# Side-chain requirements of a minibinder against bacterial Ohr

This site on the bacterial protein Ohr poses a problem of mixed chemistry. A helix exposes aromatic and small side chains among polar ones, and the flanking loops offer lysines and free backbone groups. A binder must cover the nonpolar surface while finding partners for the polar groups it buries. All structures and binding effects described here are computed, not measured.

Target sequence: METQTSKGLYVAEVTTVGGRNGHAQSSDDLLNVHLAFPKEIGGNGGATNPEQLFAAGFSACFGQSLSFVASQRKLPVDVKNVSVTAQVHLLQIEGGYGLAADLFIRVPGVNRDVAEELVEATKTVCAYSNSTRGNVRTTYQIVED

Starting binder, 81 residues: GYGKISDAQEKVADKIDDPDDKFTFKMMFFNYIQDEADNNVGSDATTLEEIYSAFDDLSDEEVEAMAEEQLEKLEAILAAQ

A model of the two together, with the target as the first chain:
């Protein structure tokens, strides 16, 4: 029996017509983008794709979650310059396709040991980290200049 | 420093029994403070201490009211679900 409890906080609604070669639009018009197959897999390129959208969501969520954790621990993180690069891989698997992610996190203002502790703590706060655990192979790496 | 913002956060958080709601309130308040510092108070602030210190000119009551407003928003969100 599942014992999960949750409370809804926000709902975003996006409609995509035409799939990976179509157009995605949110109900409030804040997301309004064309999609195309990337050239790397035989498409025309010139527009975004589901992997870029997933990477944008993951990197934004993780960066803000890390800044929040740092705030609660009163750490001297330079939060305006925290950056997260998410490399999202489209994978061929048996019977379909899957995703994997590699995150590269820059945490200016603290040393590497503190940054590693922050990243570890952030994994249970970030909605993307929580939602992908056990299903999307994800790595986290602290990076310097 | 952290003083006024942290004190207001804890004072309002103490009114919240559910630990998950308390955590969400703290995150909402942090997001609000970060946005306010960017838009109105401390445009040059980059570190957390600088961001929080940008509110040192407000009274304790004014900062507490900001935190209370975030709690009211959270309560409304939860009631609508």

Each step mutates the best design so far and is compared with it. Residues belong to the binder unless marked as the target's.

## Helix 2 and the approach to helix 3

Step 1 makes F30L/Q34R in helix 2. F30 lies across target S67, F68 and S71, and Q34 hydrogen-bonds to target Q64. Applied to this binder, the pair is predicted to be highly detrimental to binding, and it is dropped. No reliable binding mode emerges. Leucine may cover the target helix less well than a ring, or arginine may be too long for the glutamine's place.

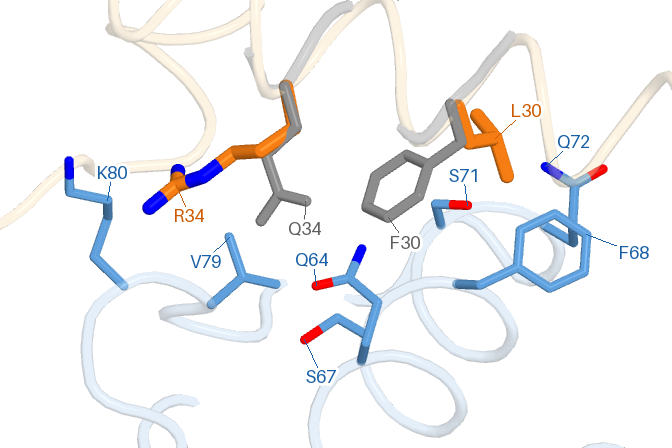
F30L/Q34R, laid onto the earlier pose near target Q64, S67, F68 and S71, with old side chains gray, new ones orange and target residues blue. The close-ups each come from a single predicted structure, whose polar contacts are dashed; the text counts only contacts that most of the models share.

Step 2 makes T46Q/I77H. In the loop before helix 3, T46 touches target K80 and forms a backbone hydrogen bond with target V79; I77, in helix 4, rests against target L9. Introduced together, the mutations leave predicted affinity about the same and are not kept. Q46 retains the backbone bond but loses the lysine contact, while H77 stays against target L9 and hydrogen-bonds to the backbone of target G8. The changes may be minor, or may offset each other.

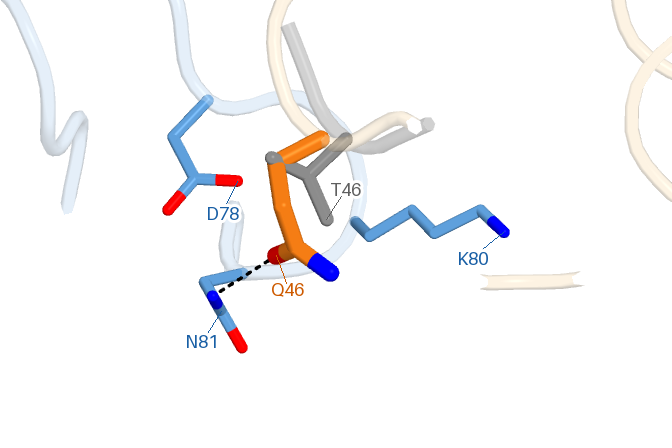
T46Q beside target D78, K80 and N81.

Step 3 makes Q34L/L48K. Q34 is the partner of target Q64, and L48, in helix 3, nestles against target A70, S71 and V79. The computed binding is much weaker, and the pair is discarded. The complex cannot be modelled with confidence. Leucine cannot supply the side-chain hydrogen bond, and lysine brings charge to a largely nonpolar patch, so either could be responsible.

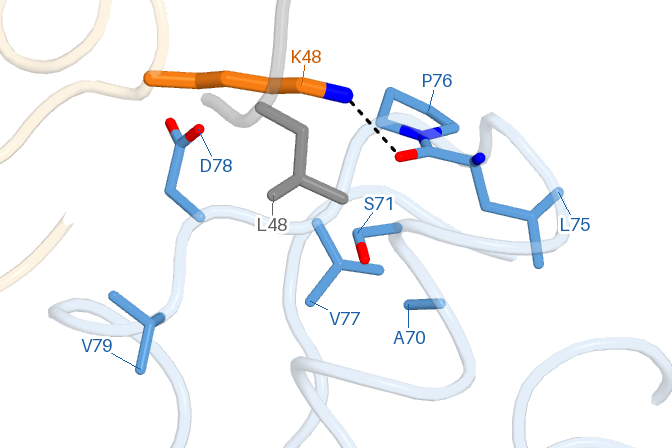
L48K among target A70, S71, V77 and V79.

Step 4 makes T46K/Q81L, changing the threonine beside target V79 and K80 and the terminal glutamine that touches target G8. The pair is expected to leave binding essentially as it is, and is set aside. L81 reaches target K7 as well as G8, while K46 loses target K80 and T24 loses target L9. The backbone bond to target V79 survives again, as suits an interaction that needs no particular side chain.

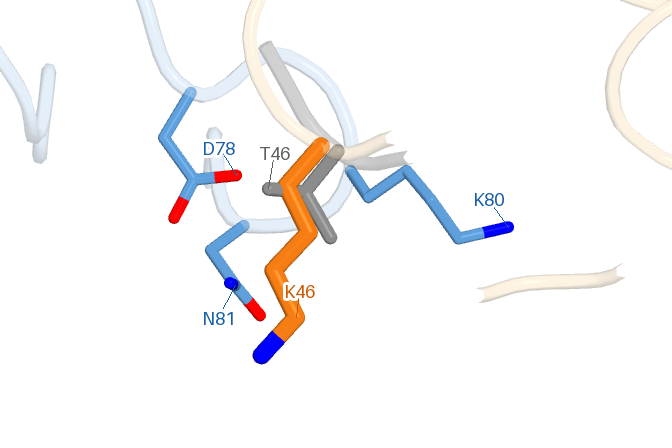
T46K beside target D78, K80 and N81.

## The binder's N-terminal end

Step 5 makes Y2F/S6F. Y2 lies against target K74 and hydrogen-bonds to the backbone of target L75, while S6, in helix 1, only grazes target K74. In this variant, predicted binding is stronger, and it becomes the best design so far. F2 gives up the hydrogen bond but keeps the lysine contact, and F6 covers target Q72 and K74. The methylene groups of those side chains plausibly suit an aromatic ring, although neither mutation is tested alone.

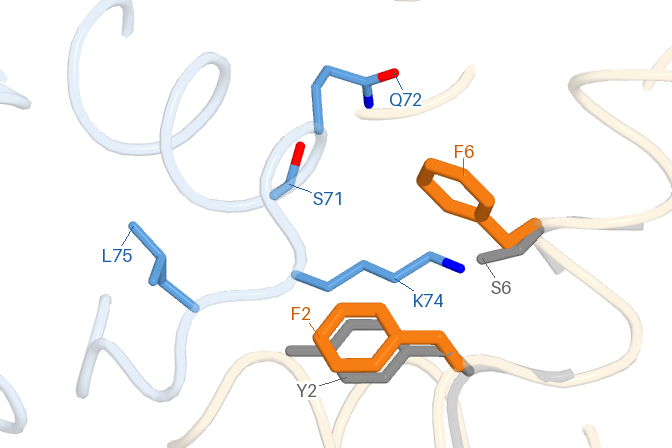
Y2F/S6F near target S71, Q72, K74 and L75.

## The face of the target helix

Step 6 makes F30I/L48Q. F30 spans target S67, F68 and S71; L48 contacts target A70, S71 and V79, and its backbone bonds to that of target V77. The pair is predicted to harm binding severely and is rejected. No dependable pose is found. A β-branched isoleucine may fit poorly where a flat ring lay, while glutamine makes the neighboring contact more polar.

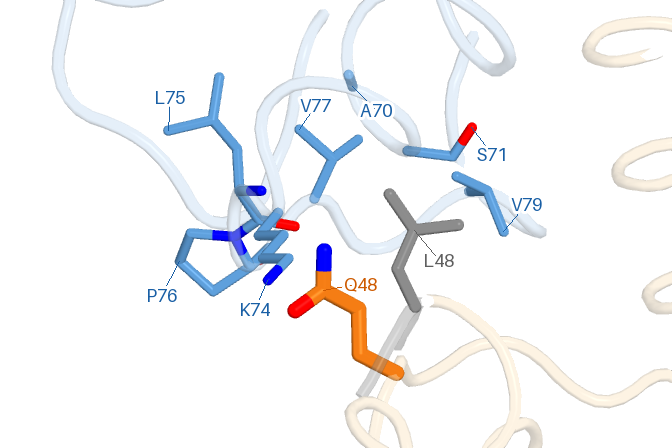
L48Q, laid onto the earlier pose near target A70, S71, V77 and V79.

Step 7 makes F6W/F30I, replacing the ring on target Q72 and K74 and the ring on target S67, F68 and S71. Predicted affinity is badly compromised, so neither is retained. Again the binder has no convincing placement. Tryptophan could be too bulky, but the mutation shared with step 6 directs suspicion toward F30I.

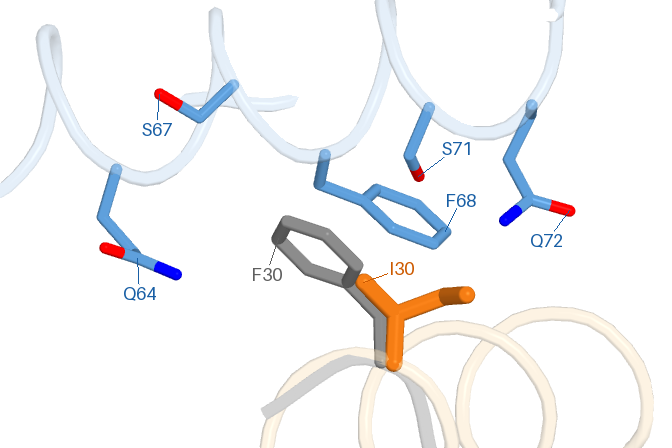
F30I, laid onto the earlier pose near target S67, F68 and S71.

Step 8 makes F30L/L48K, altering both residues that meet target S71 from helix 2 and the start of helix 3. The prediction is for far weaker binding than in the best design so far, which stands. The pose is unresolved. Each mutation has already appeared in a similarly poor variant, so their shares of the loss cannot be separated.

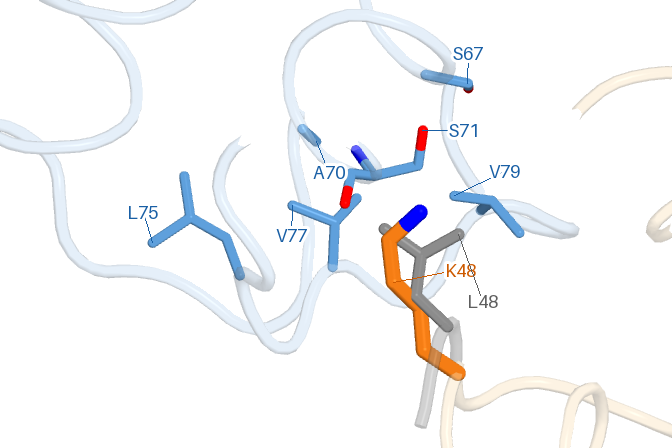
L48K near target S67, A70, S71 and V79.

Step 9 makes M27W/L48Q. M27, in helix 2, touches target F68, and L48 occupies the patch around target A70 and V79. Together they leave modelled binding about unchanged and are not adopted. W27 stays on target F68, Q48 retains only target S71, and T46 gains a backbone bond to target K80 as F6 loses target Q72. Unless tryptophan compensates, position 48 tolerates a neutral polar residue, which further implicates F30I in step 6.

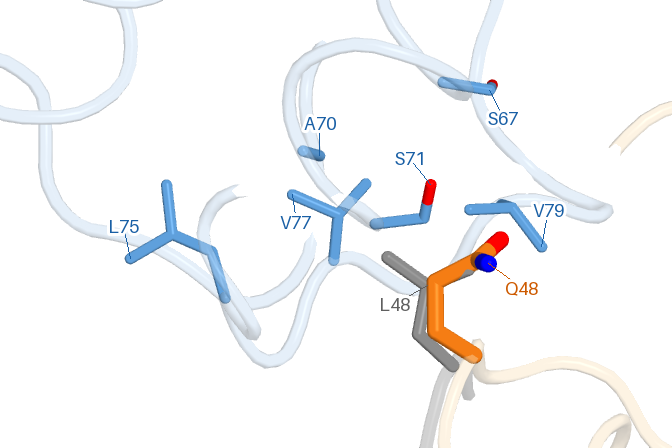
L48Q near target A70, S71 and V79.

Step 10 makes T24I/L48F. T24, in helix 2, meets target L9, and L48 meets target A70, S71 and V79. This variant is predicted to bind about as strongly as the best design so far and does not replace it. I24 keeps its contact, and F48 adds target S67 while losing the backbone bond to target V77. There seems to be room for a ring here, with no evident reward.

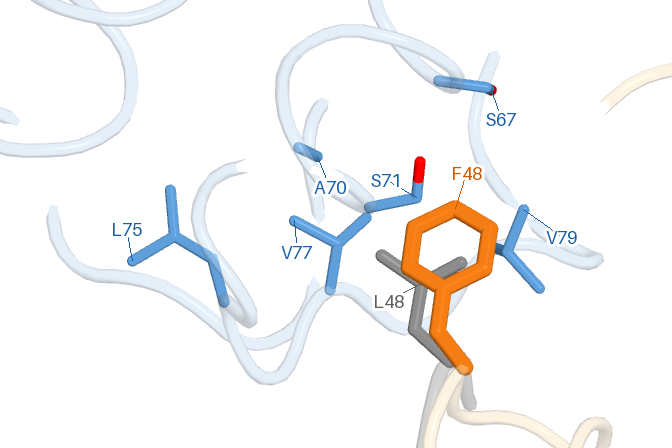
L48F near target S67, A70, S71 and V79.

Step 11 makes K26H/F30Y/L48F. K26 lies along target F68, F30 spans target S67, F68 and S71, and L48 adjoins target A70 and V79. The combination is predicted to be very damaging to binding and is abandoned. No trustworthy complex is obtained. Because L48F was tolerated in step 10, the cause may be K26H, F30Y or crowding between the rings at 30 and 48.

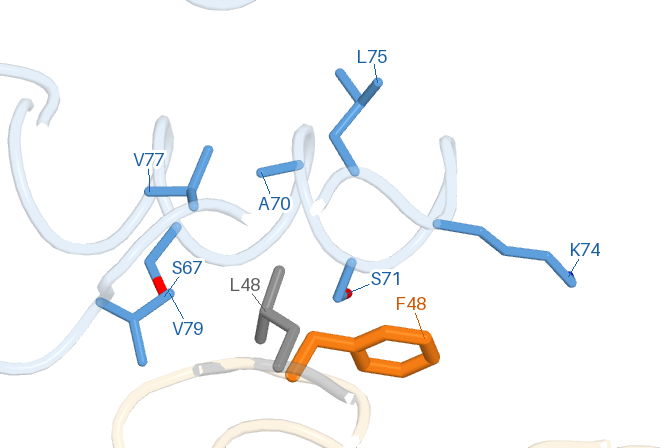
L48F near target S67, A70, S71 and V79.

Step 12 makes F30Y/A45V. F30 covers its usual patch around target F68, and the backbone of loop residue A45 hydrogen-bonds to target K80. With these mutations, predicted affinity improves, and both are carried forward. Y30 and V45 preserve those contacts, and T46 gains a backbone bond to target K80. Tyrosine keeps the flat ring, while valine may steady the loop; the credit cannot be divided. The loss in step 11 now looks attributable to K26H or to that particular combination.

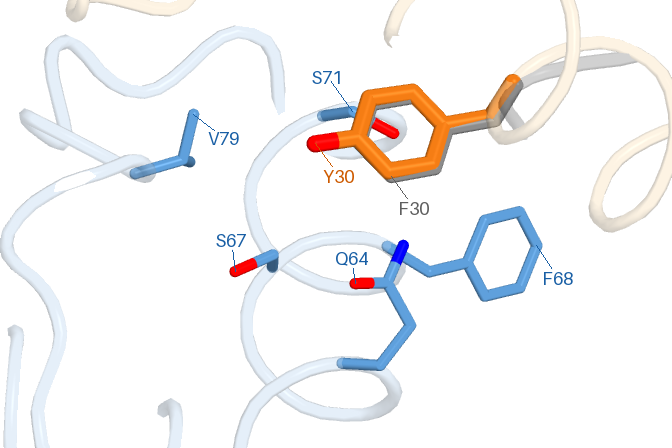
F30Y near target Q64, S67, F68 and S71.

## The rim and neighboring contacts

Step 13 makes D35N/E50D, in helices 2 and 3, where neither residue has a lasting contact with the target. The computed binding is weaker, and the pair is dropped. N35 and D50 also stay clear of the target, but T46 loses a hydrogen bond to target D78. Direct contacts do not explain the result; an effect on the intervening loop is possible.

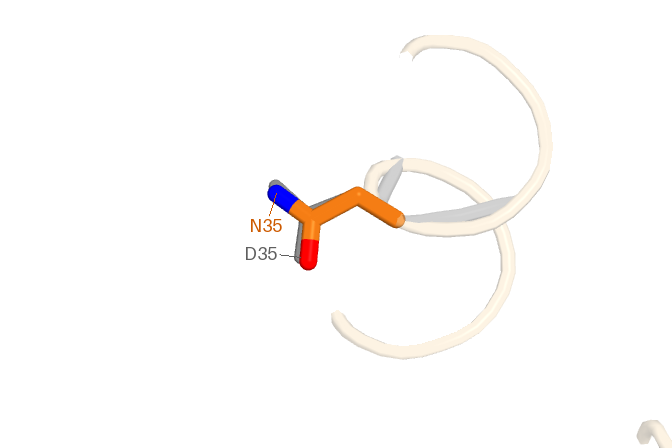
D35N, with no target residue close enough to be drawn.

Step 14 makes D35N/D38Y/G42P. D35 has no steady partner, D38 in helix 2 forms a salt bridge with target K80, and loop residue G42 just brushes that lysine. The set is predicted to strengthen binding, and all three mutations are kept. Y38 lies against target K80, while N35 and P42 make no steady contact. Y30 gains a hydrogen bond to target S67, and V45 loses its bond to target K80. A ring along the lysine and a loop stiffened by proline are both plausible contributors.

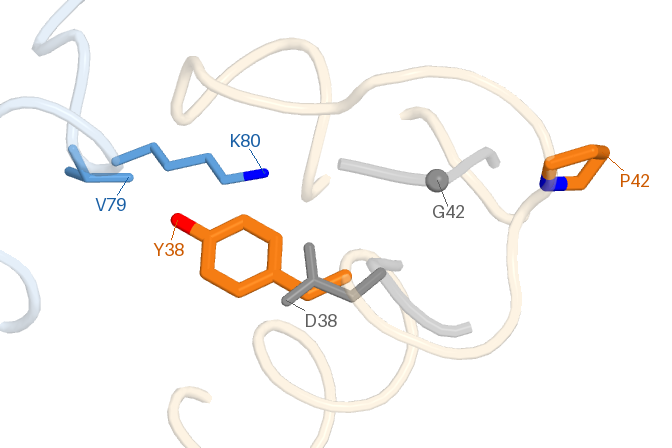
D38Y/G42P beside target V79 and K80.

Step 15 makes F6N/E10S in helix 1. F6 covers target Q72 and K74, and E10 only skims target Q72. In this variant, the modelled association is weaker, so the mutations are rejected. N6 touches target K74 alone, and S10 has no steady contact. This fits the reading of step 5 that a ring at position 6 is useful, though the lost glutamate may also matter.

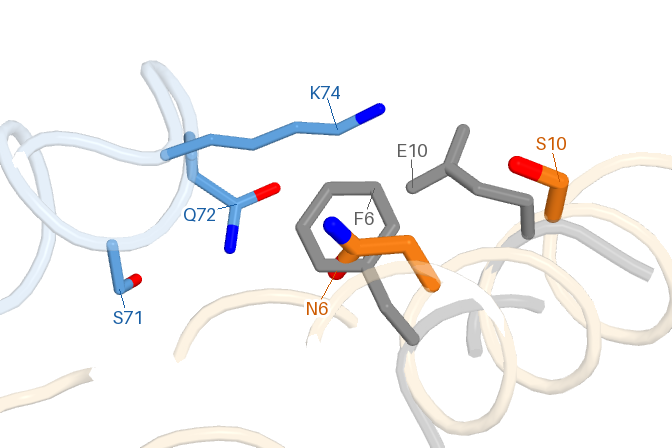
F6N/E10S near target S71, Q72 and K74.

Step 16 makes L48Y/L74I/L78F. L48 sits against target A70, S71 and V79; in helix 4, L74 lightly touches target L9 and L78 meets target K7. The set is predicted to impair binding greatly and is discarded. Y48 moves to target P76 and V77, I74 loses contact, and F78 adds target L9. F2 shifts from target K74 to S71, and Y38 picks up target D78. The D18 salt bridge to target K7 and the T46 backbone bond to target V79 both break, suggesting that the whole binder is displaced.

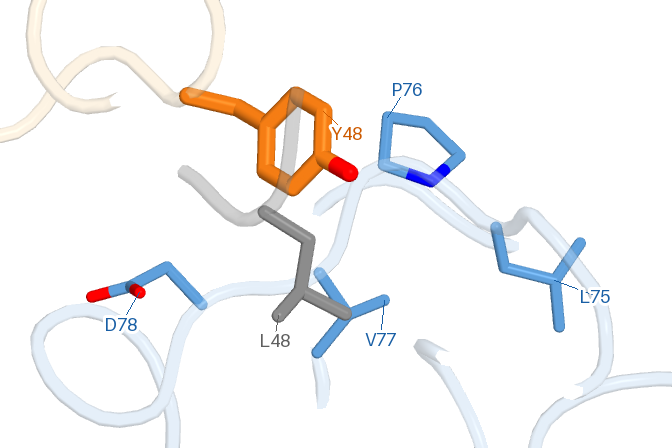
L48Y near target L75, P76, V77 and D78, with the old binder laid onto the new pose.

Step 17 makes F2K/K26L/Y52F. F2 contacts target K74, K26 contacts target F68, and Y52 in helix 3 contacts target S71. Predicted affinity falls sharply, and none is retained. K2 has no steady contact, L26 stays on target F68, and F52 only grazes target S71, although Q34 gains a hydrogen bond to target S67. Charge repulsion between K2 and target K74 is a likely factor, but is not isolated.

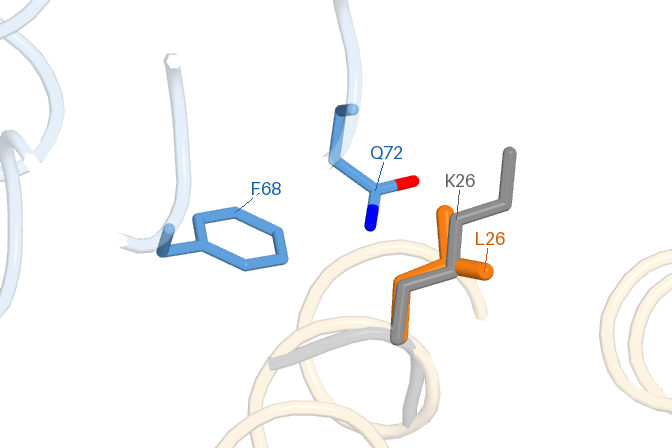
K26L near target F68 and Q72.

## What the target asks of a binder

The best design overall comes from step 14 and carries Y2F/S6F/F30Y/D35N/D38Y/G42P/A45V. It has a confidently modelled interface and is predicted to bind far better than the start.

Final sequence: GFGKIFDAQEKVADKIDDPDDKFTFKMMFYNYIQNEAYNNVPSDVTTLEEIYSAFDDLSDEEVEAMAEEQLEKLEAILAAQ

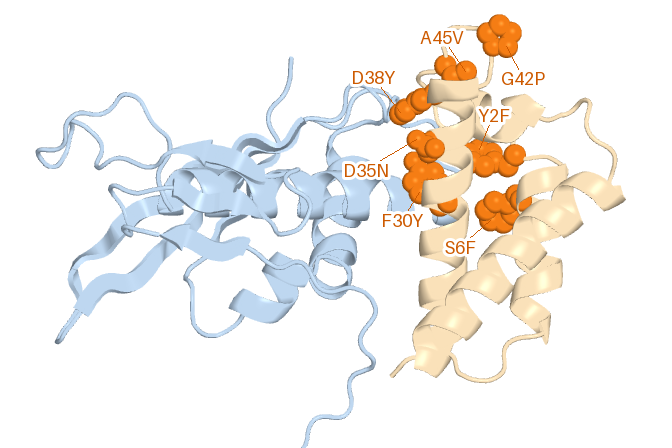
The final complex, with the target pale blue, the binder pale orange and side chains that differ from the start as orange spheres.

At the center, the predictions favor phenylalanine or tyrosine at position 30, across target S67, F68 and S71. F23, K26 and M27 also surround target F68, and the amides of N31 and Q34 pair with target Q64. Leucine suits position 48, where phenylalanine and glutamine are tolerated in some combinations.

At the edges, the favored designs place rings at positions 2 and 6 by target K74 and at 38 by target K80. Acidic D18 and D21 pair with target K7, and D44 with target K80. The backbones of T46 and L48 bond to the target loop from V77 to K80, while T24 and I77 cover target L9.

The predictions argue against leucine or isoleucine at 30, lysine at 2 or 48, a small polar residue at 6, replacement of K26 or Q34, and adding bulk at 48 and 78 together. Because every step combines mutations, these warnings remain inferences, best supported at position 30.